The target is an NAD(P)-dependent oxidoreductase from Alloalcanivorax venustensis, possibly a single domain of it: LEFRRVLFRSGAGSIGREIAAVLGGLGMEVVGTARRARQDSAFARVHRQEDLPALLGDADYVIVAAPLTDDTRGLFDDRHFRLMKPGAVFINVGRGAVVRTGALLGALDSGRLAGAALDVFEEEPLPPEHPLWRYPNVMLSAHMAGDFVGWRRALGDQFVDNFQRWRRGQPLANPVDKARGYGRR

We start from this 64-residue minibinder: MREYEKEAIKEFIKNMVKFRDPSLLEKVDKMSEEELEAFKELLESLSPKAQKILMIIFFFMKRQ

Predicted starting complex, target first:
């Protein structure tokens, strides 16, 4: 059996602990990074921030929830994406400028990533002509429900719908046509 | 709780537990409506951002 590993780049903040408690209890290994290594019962381990490059190669899911600071601006660049495990999923729910967009596009174009989910962008709202709209393996925030009550309504409704589409081999609902006010809804 | 919600929650849990202990798959299939409601309430108690992250992980997990 292979454990799935989640790397949480946000330190051991409240969101990371929430995810670690649920996923760890269900059998995934959740590790985090913080200013210093420490024990935290919710996480499998909490590593130092400078260990981040060494952790990327083992992570199936890399989640950025870090605030934008001088230390996090452009943190995920070409090097960081190249260190990620082939087929990893990149998730950014922190701030757009923590990730260099060109590097993310390069990782998507090369097939390194299985996909990405982005709640934030360097330019908001994301311009309609932006390349990110065109990747079938990229989920954009306008089409991810905002809370877990929203998970029941949108994960219950949209997730179940996309889950059923996936099981049937159908294309997932794609938000690319949203500038015209129709499509996936 | 609607039937599609029960199925989605069961599938979510099964995909998580099968990597650690696949013997739990039968137990998940047998979860009562009360247990499923409790799990749903647990998920609903999470912050909106945590809920979004879990939804994303589950979405991609099914594609792998």
């Amino acid at each position: 059996l292979e454990f799935r590993r989640v790397l949480f780049r946000s330190g051991a903040g409240s969101i990371g602990r929430e995810i670690a408690a649920v996923l760890g209890g269900l059998g995934m290994e959740v590790v985090g990074t913080a200013r210093r290594a420490r024990q935290d019962s919710a996480f499998a381990r909490v590593h130092r921030q400078e260990d981040l490059p060494a952790l990327l190669g083992d992570a199936d899911y890399v989640i950025v929830a870090a605030p934008l600071t001088d230390d996090t601006r452009g943190l995920f660049d070409d090097r960081h994406f190249r260190l990620m495990k082939p087929g990893a999923v990149f998730i950014n729910v922190g701030r757009g400028a923590v990730v260099r967009t060109g590097a993310l596009l390069g990782a998507l174009d090369s097939g390194r990533l299985a996909g990405a989910a982005l709640d934030v962008f360097e330019e908001e709202p994301l311009p309609p002509e932006h390349p990110l709209w065109r990747y079938p393996n990229v989920m954009l925030s306008a089409h991810m429900a905002g809370d877990f009550v929203g998970w029941r309504r949108a994960l219950g409704d949209q997730f179940v719908d996309n889950f059923q589409r996936w099981r049937r081999g159908q294309p997932l609902a794609n938000p690319v046509d949203k500038a015209r006010g129709y499509g996936r809804r | 709780m609607r039937e599609y919600e029960k199925e989605a929650i069961k599938e979510f849990i099964k995909n998580m537990v099968k990597f650690r202990d696949p013997s739990l798959l039968e137990k998940v299939d047998k979860m009562s409506e009360e247990e499923l409601e409790a799990f749903k309430e647990l998920l609903e108690s999470l912050s909106p951002k945590a809920q979004k992250i879990l939804m994303i992980i589950f979405f991609f997990m099914k594609r792998q």

The site is a largely hydrophobic surface formed by target helix residues such as I19, V22 and L23 and strand residues such as Y61, V89 and M139, bordered by the acidic E18 and D119. The binder lays its fourth helix across it, with the first helix alongside. Every structure and outcome here comes from computation, and none from an assay.

Our first variant carries E5P, S47V and K62R, and the modelled interface deteriorates sharply. The binder can no longer be placed reliably. Its S47, in the loop before the fourth helix, hydrogen-bonds to target E18 through both backbone and side chain, and valine has no hydroxyl to offer. Proline could also disturb the first helix, so the cause remains open.

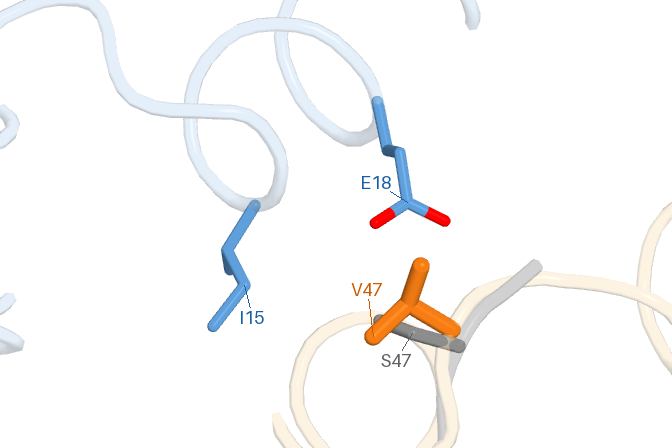
S47V is overlaid on the earlier pose near target I15 and E18, with the old side chain gray, the new one orange and the target's residues blue. Dashes in these pictures mark polar contacts in a single prediction; the discussion ignores those that don't recur across predictions.

With M16A, S47A and M61Q, predicted affinity falls steeply, and the binder's position is again uncertain. The hydroxyl at 47 goes, but so do the methionines that rest on target L26 and M28. Any of these losses could matter.

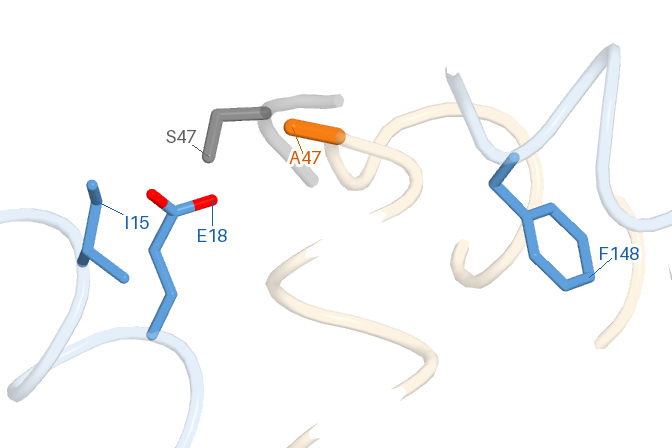
S47A is overlaid on the earlier pose beside target I15, E18 and F148.

Next come R20D, A50D and F59Y, which together are predicted to be harmless. The binder adopts a different pose. Its D20 gives up arginine's hydrogen bond to the backbone of target G24, and D50 sits near the like charge of target E18. Meanwhile Y59 keeps target M139 and adds L155 and Q158, so gains may offset losses.

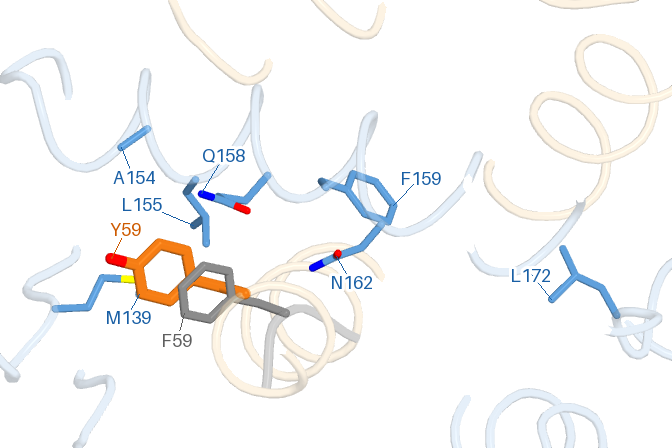
F59Y is shown with target M139, L155, Q158 and F159.

L43S, on its own, makes the modelled interaction weaker and leaves no dependable pose. This leucine in the third helix only grazes target F148 and W151, which hardly explains the result. It may also support the binder's own fold, a job that suits a small polar serine poorly.

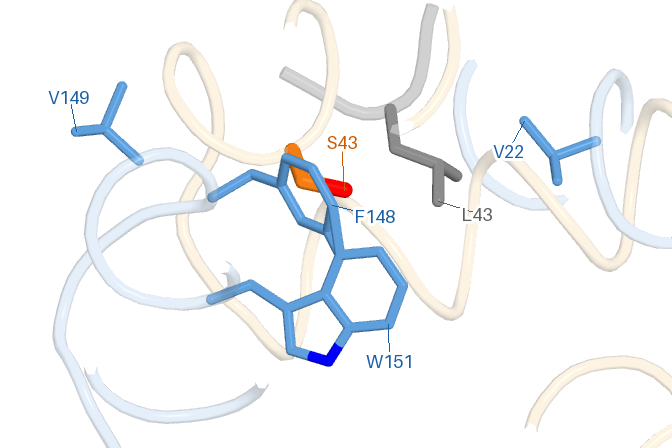
L43S is overlaid on the earlier pose near target V22, F148 and W151.

Now take Y4F, L42K and K62L: the modelled interface improves. None of the old residues touches the target consistently. In an adjusted pose, binder F4 meets target V160 and Q164, K42 brushes V22, and L62 lies against W166. Less polar side chains at 4 and 62 plausibly suit those surfaces, though we cannot divide the credit. All three substitutions enter the working design.

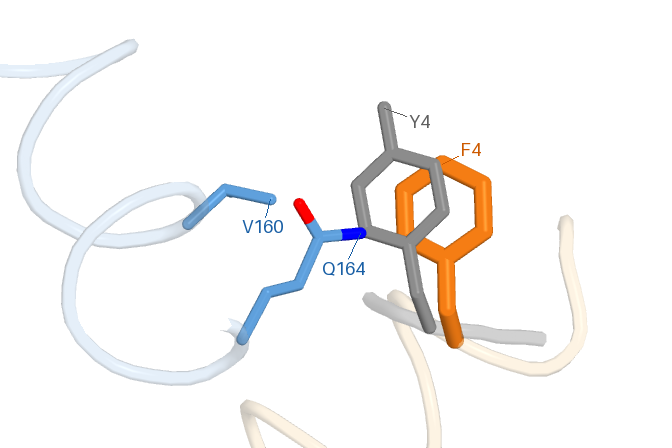
Y4F is shown by target V160 and Q164, with the old binder laid onto the new pose.

L46H is predicted to be very harmful. Binder L46 sits in the loop beside S47, against target E18 and V22, and with histidine there the binder has no clear placement. A rigid, polar ring probably cannot reproduce leucine's fit against the valine.

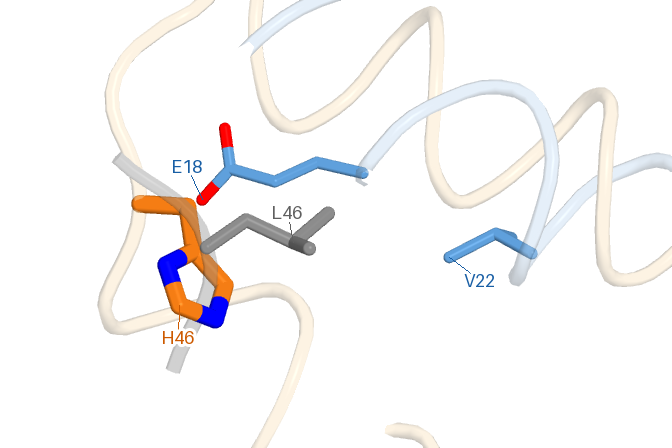
L46H is overlaid on the earlier pose beside target E18 and V22.

When we combine F4L, R20W and F59M, predicted affinity falls. Binder L4 leaves target V160 and Q164, W20 trades a hydrogen bond to the target G27 backbone for contact with M139, and M59 keeps target M139 but loses L172. The first helix also lets go of target L23 and F163, suggesting that the rearrangement is costly.

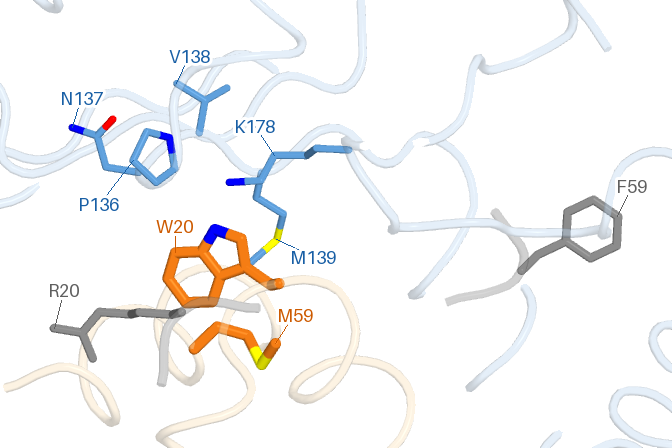
R20W and F59M are shown near target N137, V138 and M139, with the old binder laid onto the new pose.

R20N, L54V and F60V make the modelled interaction much weaker. Binder N20 moves from target G27 to R4 and M28. In the fourth helix, L54 spans target I19, V22 and L23, but valine reaches only I19. Likewise, F60 covers target V89, G115, A116 and M139, while valine holds only V89. The shorter side chains seem to leave hydrophobic surface unfilled.

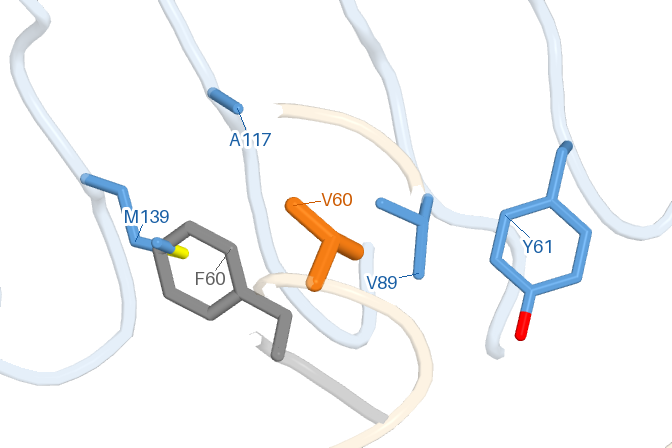
F60V is shown with target Y61, V89, A117 and M139, the old binder laid onto the new pose.

For K52R, L54F and F60I, the modelled interface deteriorates badly. Binder R52 preserves the salt bridge to target D119 but loses a hydrogen bond to S141. F54, although larger than leucine, touches only target V22, and I60 exchanges target G115 and A116 for Y61 and I91. With both a smaller and a larger residue losing contacts at 54, shape may matter more than bulk.

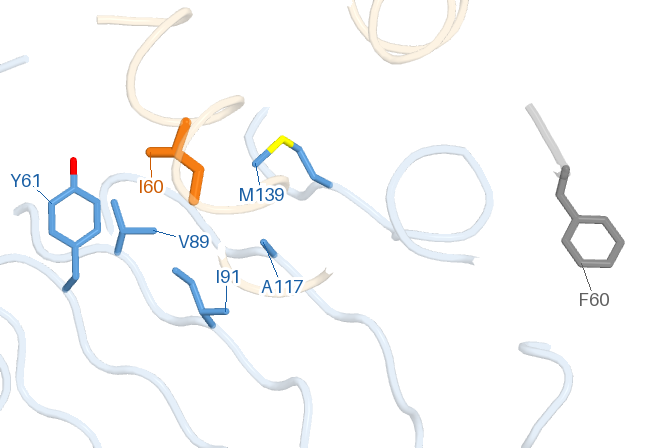
F60I is shown with target Y61, V89, I91 and M139, the old binder laid onto the new pose.

Predicted affinity holds steady with F19L, K52I and I57M. Binder I52 forfeits the salt bridge to target D119 and leans on W151. M57 adds target L23 to its contact with Y61, and L19 settles closer to target E2. So the salt bridge is dispensable in this combination, perhaps because new packing compensates.

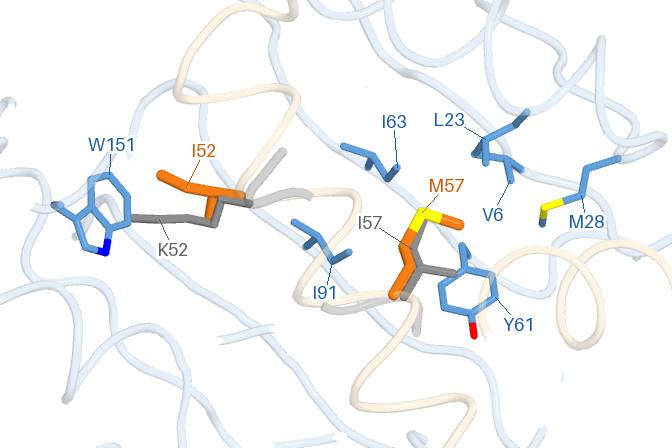
I57M and K52I are shown with target L23, M28, Y61 and W151.

F58H makes the modelled interaction much stronger. Binder F58, in the fourth helix, lies against target F159 and F163, yet histidine makes no lasting contact at all. The binder repositions, its first helix also releases those phenylalanines, and its K52 gains a hydrogen bond to the backbone of target S141. One reading is that the aromatic cluster held the binder in a less favorable orientation, although the contacts alone cannot establish this. H58 joins the working design.

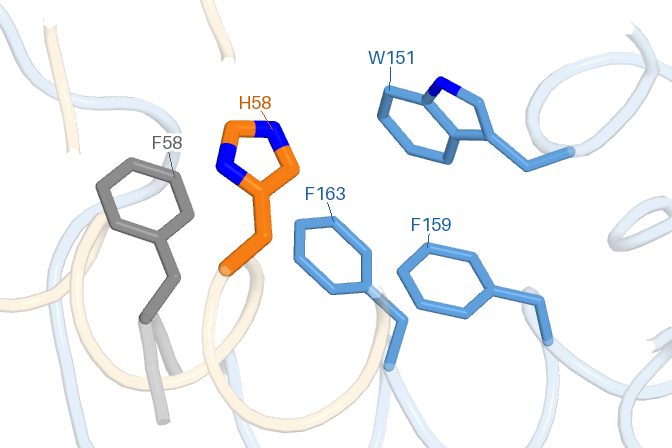
F58H is shown near target W151, F159 and F163.

The variant with A8L, K14I and K52S is predicted to be harmful. Binder L8 picks up target F159, while position 14 stays off the interface. Serine at 52 loses lysine's bonds to target D119 and S141 and only skims M144. Unlike the earlier isoleucine, it offers little packing in return, which may contribute.

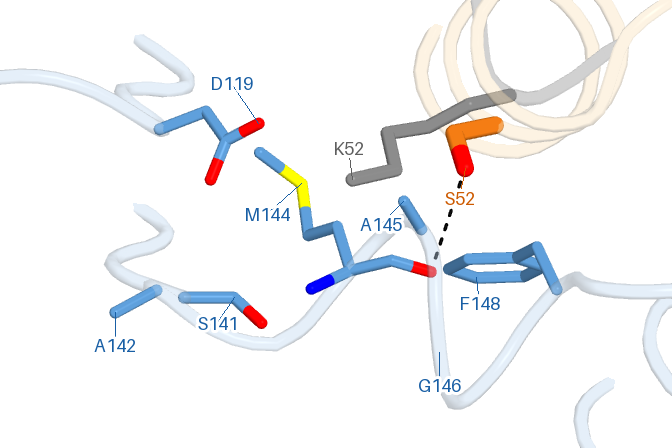
K52S is shown with target D119, S141 and M144.

With E7K, M55F and H58F, predicted affinity drops a long way. Binder K7 approaches the like charge of target R167, F55 moves from target W151 to F159, and the restored F58 returns to target F159 and F163. This fits the idea that leaning on that aromatic patch is unfavorable, though charge repulsion could share the blame.

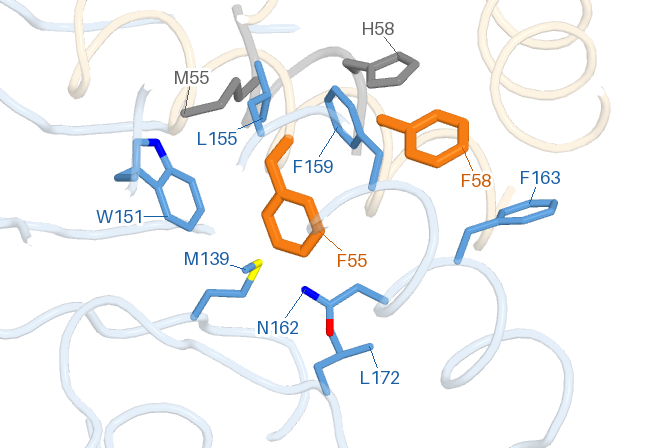
M55F and H58F are shown with target W151, F159 and F163.

The modelled interface deteriorates under F4L, I9L and F60I. In the first helix, L4 reaches target V160 and F163, while L9 gives up target F148 and just skims F159. Binder I60 retains only target V89. Each variant that removes the ring at 60 has fared worse, although other substitutions always accompany that change.

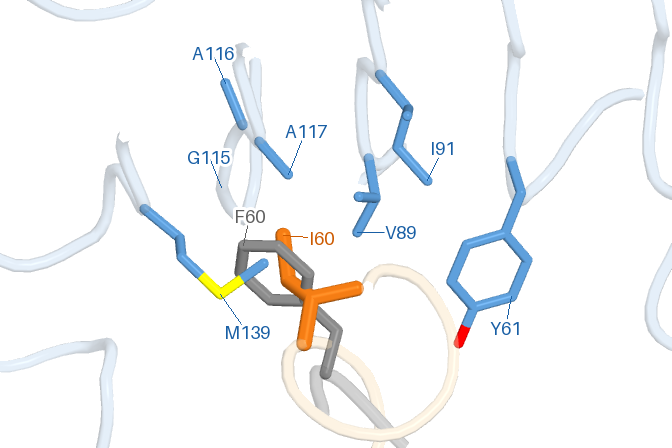
F60I is shown with target V89, G115, A116 and M139.

F4L alone is predicted to be harmless. By now binder F4 only grazes target V149, and leucine makes no regular contact. This points toward I9L or F60I as the trouble in the previous variant. The hydrogen bond from binder K52 to target S141 disappears here too, so it is unlikely to explain the benefit of H58 by itself.

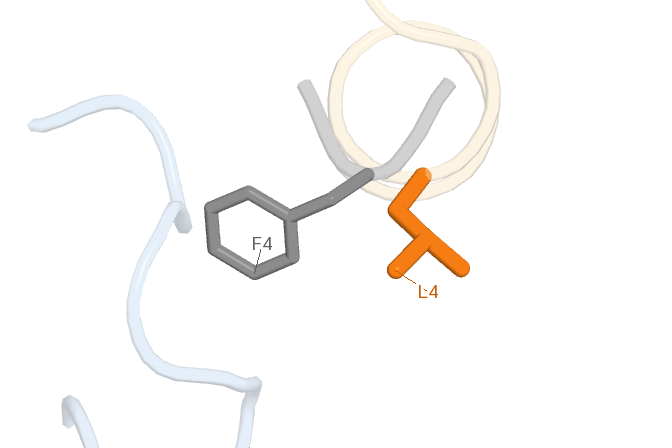
F4L is shown with the old binder laid onto the new pose, and no target residue is near enough to draw.

I57Y weakens the modelled interaction greatly. Binder I57 rests on target Y61, and tyrosine adds L23 and M28, but the binder is displaced and its H58 comes against target F159. Methionine was tolerated here in combination, so the likely difficulty is fitting a rigid ring with a hydroxyl into a snug hydrophobic space.

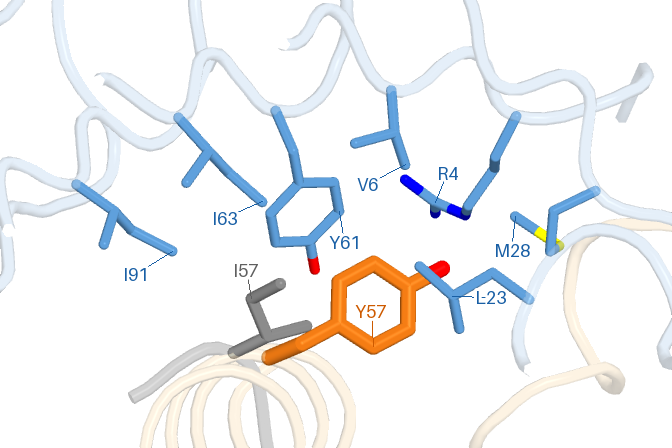
I57Y is shown with target L23, M28, Y61 and I63.

The best design overall therefore carries Y4F, L42K, F58H and K62L. Its predicted affinity is far above that of the start, and its interface is modelled with confidence.

Its sequence is: MREFEKEAIKEFIKNMVKFRDPSLLEKVDKMSEEELEAFKEKLESLSPKAQKILMIIHFFMLRQ

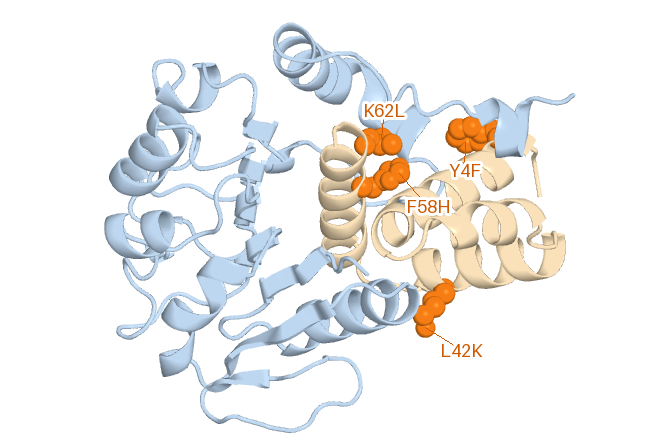
The final complex has the target in pale blue, the binder in pale orange and the side chains that differ from the start as orange spheres.

So what does this target want? The predictions favor a hydrophobic face on the binder's fourth helix: I53 and L54 against target I19 and its neighbors, I56 against target I91 and A117, an aliphatic residue at 57 by target Y61, and probably phenylalanine at 60 over target V89 and M139. They favor leucine at binder positions 43 and 46 and, less certainly, serine at 47 to hydrogen-bond with target E18. Binder position 52 seems to need either lysine pairing with target D119 or a side chain that packs instead, while position 4 accepts phenylalanine or leucine.

The predictions argue against serine at binder position 43, histidine at 46 and tyrosine at 57. At 58 they prefer histidine to a phenylalanine lying on target F159 and F163, a reminder that extra hydrophobic contact need not strengthen the modelled interaction.